Designing a nanobody against a Methylocaldum PqqD family chaperone

The target is the HPr-rel-A system PqqD family peptide chaperone from an unclassified Methylocaldum.

Target sequence: MTLRVVTLCSAARLKISPLWQDECVVFDAASCNTYAVPKLSAQILEMLQAEKELKTSTILAGINAKGDLDEQELIRVLDITLEEFQRLGLIEIIAS

Starting nanobody, numbered sequentially rather than by an antibody scheme: QVQLVESGGGSVQAGGSLRLSCAASGRTSSIFRMAWFRQAPGKERENVAVINLLTGYTYYAESVKGRFTISRDNAKNTVYLQMNSLKPEDTAVYYCAASTSLILNLNNPDNMDYWGQGTQVTVSS

In silico complex, binder last:
Amino acid sequence: MTLRVVTLCSAARLKISPLWQDECVVFDAASCNTYAVPKLSAQILEMLQAEKELKTSTILAGINAKGDLDEQELIRVLDITLEEFQRLGLIEIIAS
Amino acid sequence: QVQLVESGGGSVQAGGSLRLSCAASGRTSSIFRMAWFRQAPGKERENVAVINLLTGYTYYAESVKGRFTISRDNAKNTVYLQMNSLKPEDTAVYYCAASTSLILNLNNPDNMDYWGQGTQVTVSS
């Protein structure tokens, strides 16, 4: 996993709400778009709201805090999630 | 590349039932959502039901809630649409669709990566 630094876009204003058992709704006031996302993806956004800027290694540790999830699968899901969030204008990824 | 093949369409009288199937083949490990859409003559295509293959959660258009059920067979990457209490207004070509995105934009549900050829459903009164 390439170590990178991730931050919310400065224009992003997100409201995150539970939707169902393992999904959440993310409303982005900047774009007025509403997204359904896996709970894990919503957790990543919540971490970025709290800390503003995080290394990908810190995000990975946070989403697997219990340590009982397959790390290789989590890395794959994390990478896909970050690429999608960047494409949607929710985050910026800074190569380090 | 993913191929989607629908089956199970046909003609039925109002009040009847049909079960549609959509078999996905190819690089199916990259598919995170599957959906059914329908298009009646002269109308825009509309989303009918969506299933998240990672979580199992389902969404339904208001016009079909309580009558239609989307489900899956994890072993074979097949998705089903059970259609009960069919009405003439359910007459349409039904399309299976798949997305490689974990994130669904609820403002634009038509943004799917792969589409099937469609199967005709005709409900007569």

Every structure and binding outcome here is predicted by computation, and none has been measured.

What happens with tyrosine in place of Asn107, in the binder's CDR3, when the starting design has no reliable position on the target and so no contacts to go by? The variant ranks lower. It has no reliable position either, so contacts cannot explain the decline. The starting design remains the incumbent, the best design so far, on which the next change is made.

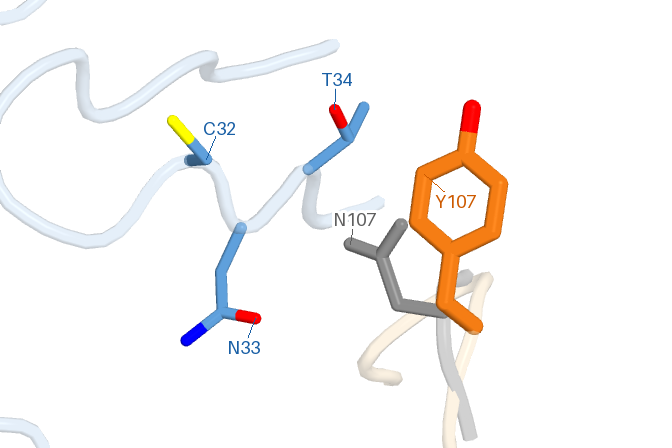
Tyrosine (orange) in place of the binder's Asn107 (gray), with target residues Cys32, Asn33 and Thr34 in blue. Here and below, any dashes link polar atoms that lie close in one sampled model; the discussion ignores those that don't recur across predictions.

How does the binder fare with tryptophan in place of Phe32, a CDR1 residue whose contacts are likewise unknown? Predicted affinity is higher, and this design becomes the incumbent. The nanobody now takes up a definite position, with Trp32 lying against Arg76, Val77 and Ile80 on a target helix. The broad indole ring probably covers enough of this surface, including the hydrocarbon stem of the arginine, to anchor the loop.

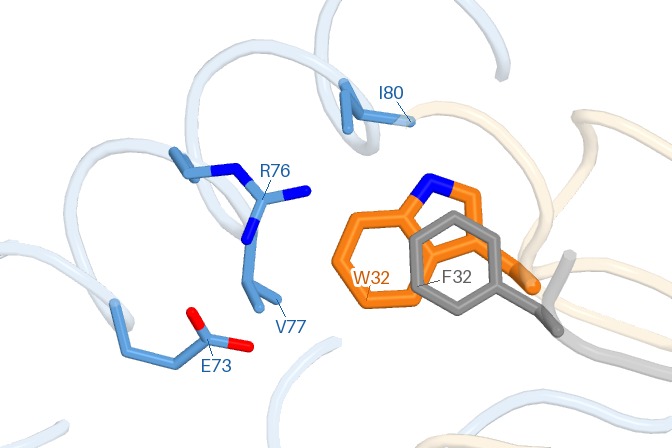
Tryptophan in place of Phe32, with target residues Glu73, Arg76, Val77 and Ile80.

Can tyrosine in place of Trp32 do the same job against the target's Arg76, Val77 and Ile80? It ranks lower, so Trp32 stays. The binder's placement becomes uncertain again. Since neither phenylalanine nor tyrosine gives a settled complex, this site seems to need the larger double ring, and aromatic character alone appears insufficient.

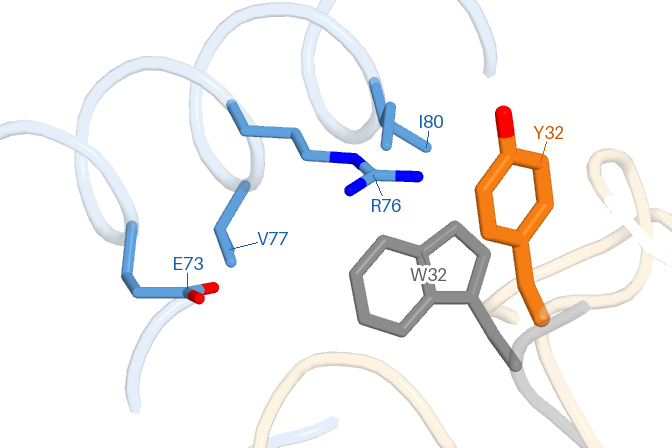
Tyrosine in place of Trp32, with target residues Glu73, Arg76, Val77 and Ile80.

Ser101, in the binder's CDR3, forms a hydrogen bond with the target's Glu84. What does isoleucine in place of Ser101 do? Predicted affinity is lower, and the serine is kept. The variant cannot be placed with confidence. Isoleucine has no hydroxyl to offer the glutamate, and its branched, nonpolar bulk may fit poorly beside a charged group.

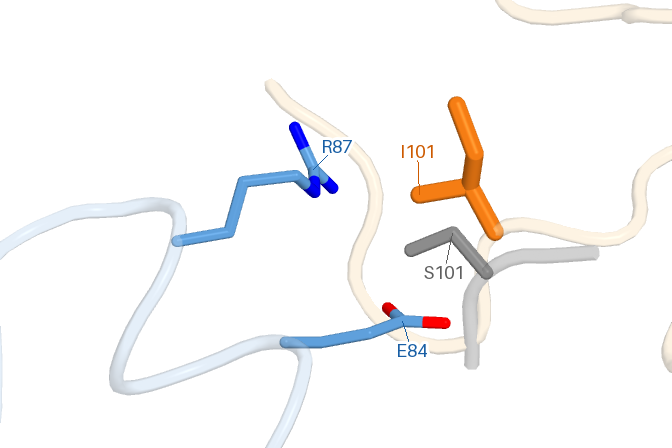
Isoleucine in place of Ser101, with target residues Glu84 and Arg87.

In CDR2, the binder's Tyr57 rests against the target's Leu19, Trp20 and Glu23. Where does a design with valine in place of Tyr57 rank? It comes out about level, and the incumbent keeps its tyrosine. The shorter valine reaches only Glu23. Elsewhere, the binder's Thr55 loses contact with the target's Pro38, and the backbone of its Ile103 loses a hydrogen bond to the target's Glu84. The contacts do not explain why these losses cost so little.

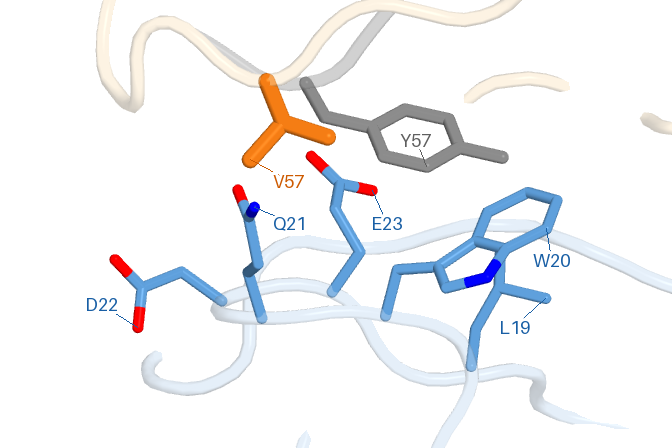
Valine in place of Tyr57, with target residues Leu19 through Glu23.

The side chain of Ile103 in CDR3 nestles among the target's Tyr35, Val37, Glu84, Phe85 and Leu88, while its backbone bonds to Glu84. What comes of arginine in place of Ile103? The design ranks far lower and is set aside. No dependable complex emerges. The likely reason is that this pocket, between a strand and a helix, is mostly nonpolar and would be a costly place to bury a long, charged side chain, even with a glutamate nearby.

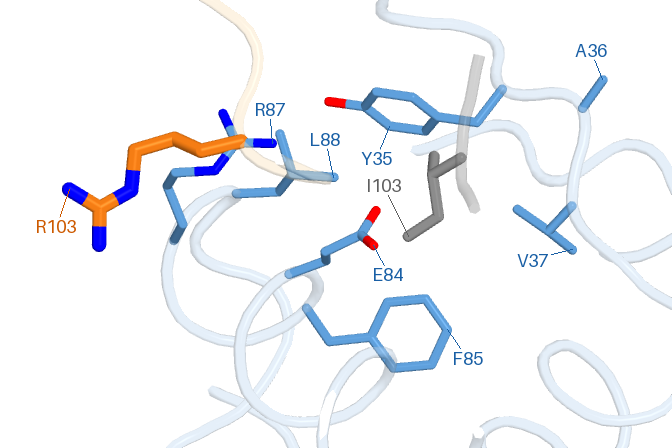
Arginine in place of Ile103, laid onto the earlier design's pose, with target residues including Tyr35, Val37, Glu84, Phe85 and Leu88.

Thr100 in CDR3 only grazes the target's Ile80 and Glu84. Does asparagine in place of Thr100 make a difference? Predicted affinity is essentially unchanged, and Thr100 is retained. The asparagine just brushes Glu84. Exchanging one small polar side chain for another probably matters little at the fringe of the interface.

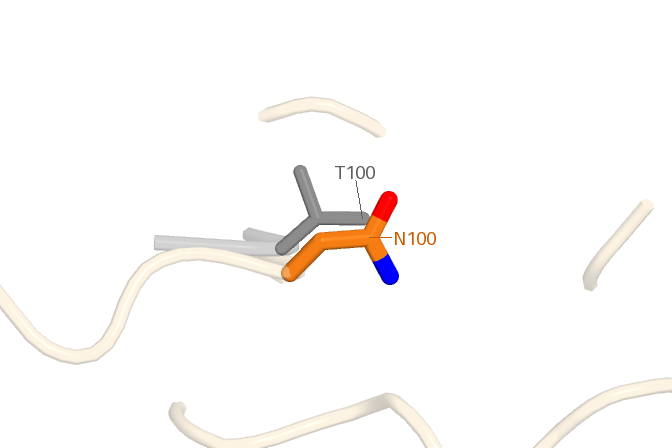
Asparagine in place of Thr100, with no target residue close enough to be drawn.

What is the effect of leucine in place of Asn105, a CDR3 residue that leans on the target's Tyr35? Predicted affinity is much lower, so the asparagine stays. The nanobody no longer has a well-defined position. Leucine might seem a natural partner for an aromatic ring, but asparagine's polar amide or its backbone preferences may help shape the loop. The contact with Tyr35 does not by itself account for so large a drop.

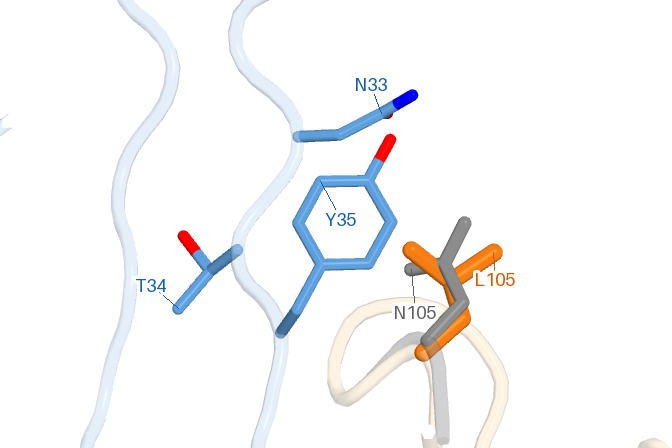
Leucine in place of Asn105, with target residues Asn33, Thr34 and Tyr35.

The binder's Leu106, also in CDR3, lies along Thr34, Tyr35 and Ala36 of a target strand and makes a backbone-to-backbone hydrogen bond with Thr34. How does histidine in place of Leu106 compare? It ranks far below the incumbent and is dropped. Its binding arrangement is too uncertain to give contacts. A flat, polar imidazole probably cannot reproduce leucine's nonpolar packing, which may also shelter the backbone bond from water.

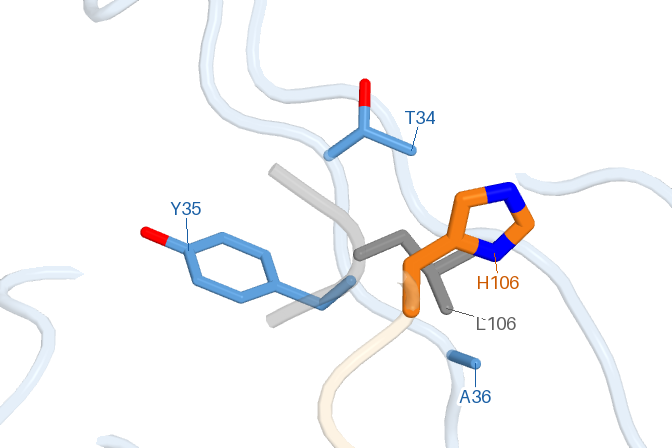
Histidine in place of Leu106, with target residues Thr34, Tyr35 and Ala36.

This round returns to the target pocket formed by Tyr35, Val37, Glu84, Phe85 and Leu88. What happens there with leucine in place of Ile103? The variant ranks lower, and isoleucine is kept. The prediction again fails to settle on a complex. Because the two side chains share the same size and nonpolar character, the pocket appears sensitive to shape, favoring the one that branches next to the backbone.

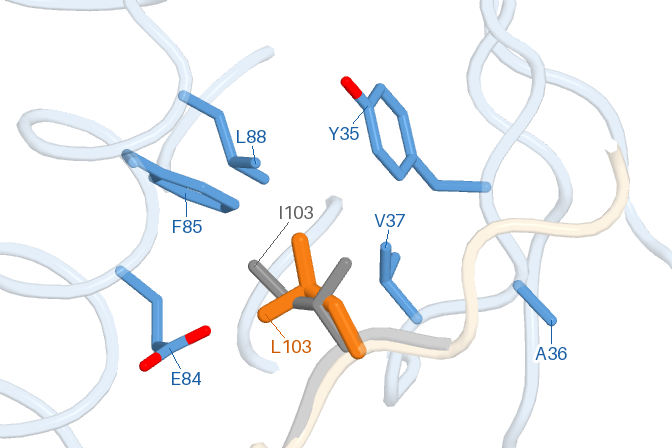
Leucine in place of Ile103, with target residues including Tyr35, Val37, Glu84, Phe85 and Leu88.

Asn52 in CDR2 makes a hydrogen bond with the target's Glu23. What follows from arginine in place of Asn52? The design ranks higher and becomes the incumbent, carrying both Trp32 and Arg52. The arginine lies against Glu23, forms a salt bridge with it and donates a hydrogen bond to the backbone of the target's Ala36. The binder's Leu104 also gains packing against Ala36.

There is a trade, since the binder's Arg33 gives up its own salt bridge to Glu23 and bond to Ala36, and its Ser101 loses the bond to the target's Glu84. Arg52 thus takes over the role of Arg33, and the gain may come from reaching the same partners at a better angle.

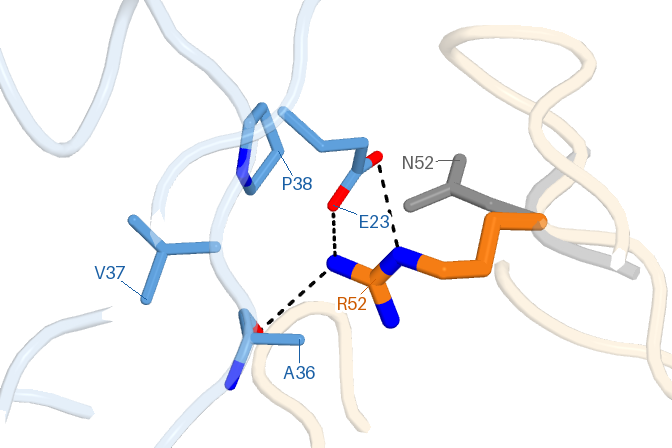
Arginine in place of Asn52, with target residues Glu23, Ala36, Val37 and Pro38.

With that arginine linking the target's Glu23 and Ala36, how does phenylalanine in place of Arg52 fare? Predicted affinity is lower, so Arg52 stays. The ring makes only glancing contact with those residues. The binder's Ser101 regains its bond to the target's Glu84, but the backbone of its Ile103 loses one to the same residue, and its Thr55 and Leu104 stop packing against the target's Glu23 and Ala36, respectively. Bulk alone seems a poor substitute for positive charge and hydrogen bond donors here.

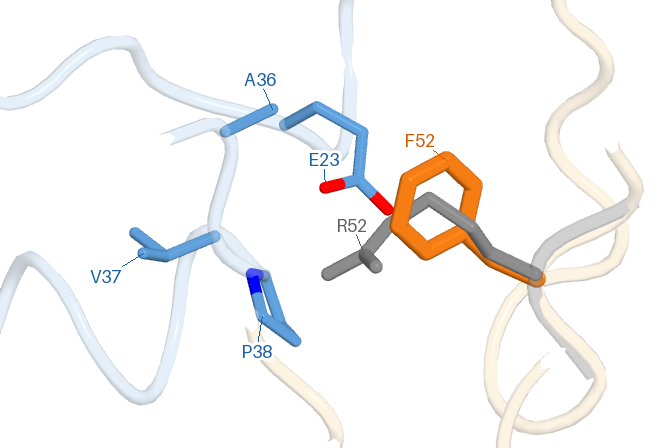
Phenylalanine in place of Arg52, with target residues Glu23, Ala36, Val37 and Pro38.

Leu104 in CDR3 sits against the target's Ala36, and their backbones share a hydrogen bond. What does tyrosine in place of Leu104 bring? This design ranks lower, leaving the incumbent as it is. Tyrosine preserves both the bond and the packing, so the contacts offer no explanation. The larger, more polar ring may simply suit the loop less well.

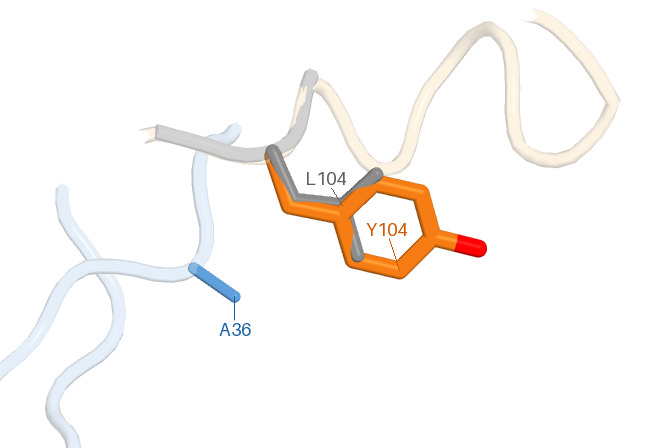
Tyrosine in place of Leu104, with target residue Ala36.

The binder's Leu106 still pairs with the backbone of the target's Thr34 and covers the strand through Ala36. What is the result of glycine in place of Leu106? Predicted affinity is far lower, and leucine remains. The variant has no trustworthy placement. Glycine could in principle make the same backbone bond, but it removes the side chain and loosens the loop. Together with the histidine result, this suggests that the strand pairing needs support from a well-fitting nonpolar side chain.

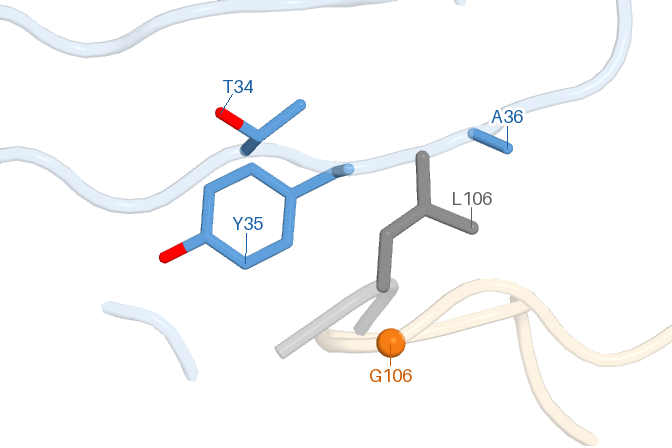
Glycine in place of Leu106, with target residues Thr34, Tyr35 and Ala36.

Now that the incumbent carries Arg52, its Ile103 still contacts the target's Tyr35, Val37, Glu84, Phe85 and Leu88. How does leucine in place of Ile103 do in this setting? It ranks far lower, a steeper fall than in the earlier round, and Ile103 stays. Once more the binder cannot be positioned reliably. The same preference in both backgrounds strengthens the inference that the pocket selects for isoleucine's shape.

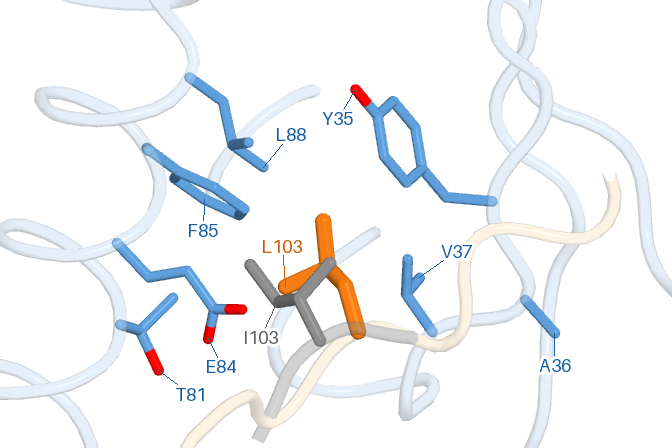
Leucine in place of Ile103, with target residues including Tyr35, Val37, Thr81, Glu84, Phe85 and Leu88.

In the incumbent, Tyr57 of CDR2 now lies against the target's Gln21 and Glu23. What happens with phenylalanine in place of Tyr57? Predicted affinity is much higher, and the change is carried forward. The ring packs against the target's Leu19, Trp20 and Glu23. Removing the hydroxyl may let it settle against the nonpolar leucine and tryptophan without the cost of burying a polar group. Contacts alone do not explain the size of the gain, since tyrosine reaches those same residues in the earlier design with Asn52, where valine does about as well.

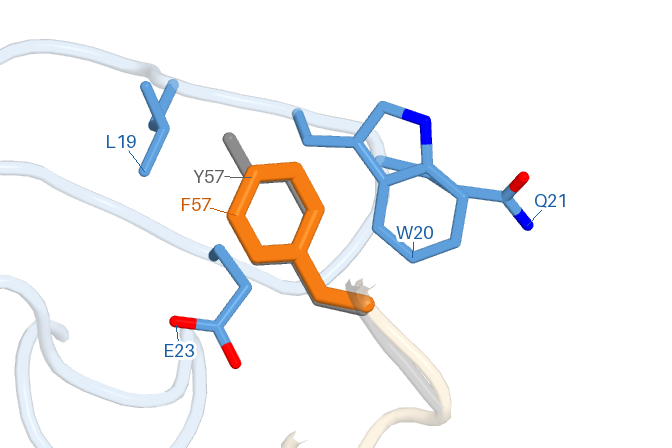
Phenylalanine in place of Tyr57, with target residues Leu19, Trp20, Gln21 and Glu23.

The best design overall combines tryptophan in place of Phe32, arginine in place of Asn52 and phenylalanine in place of Tyr57. It ranks far higher than the starting nanobody, and its interface is predicted with confidence.

Final sequence: QVQLVESGGGSVQAGGSLRLSCAASGRTSSIWRMAWFRQAPGKERENVAVIRLLTGFTYYAESVKGRFTISRDNAKNTVYLQMNSLKPEDTAVYYCAASTSLILNLNNPDNMDYWGQGTQVTVSS

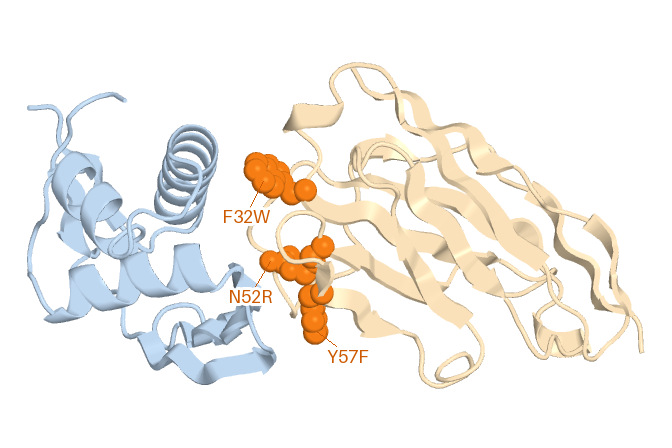
The whole final complex, with the target in pale blue, the binder in pale orange and the changed side chains Trp32, Arg52 and Phe57 as orange spheres.

Against this target, the predictions favor a CDR3 that runs along the strand from Thr34 to Ala36. The backbones of the binder's Leu104 and Leu106 pair with the target's Ala36 and Thr34, and the binder's Asn107 also bonds to the Thr34 backbone. Among the residues tried, the loop does best with leucine at 104 and 106, asparagine at 105 and isoleucine at 103, which fills the target pocket lined by Tyr35, Val37, Phe85 and Leu88. The backbones of the binder's Leu102 and Ile103 tie the loop to the target's Glu84.

Around that core, the predictions favor tryptophan at binder position 32 to cover the target helix at Arg76, Val77 and Ile80. They favor arginine at 52 to engage the target's Glu23 and Ala36 backbone, and phenylalanine at 57 to meet its Leu19 and Trp20. The binder's Ser29, Leu54 and Thr55 also make contact, but like Leu102 they are never varied, so their preferences are unknown.

The changes to avoid, on these predictions, are a charge or altered branching at binder position 103, leucine at 105, and histidine or glycine at 106. Single rings at 32, phenylalanine at 52, isoleucine at 101 and tyrosine at 104 or 107 also rank lower, while position 100 accepts threonine and asparagine about equally.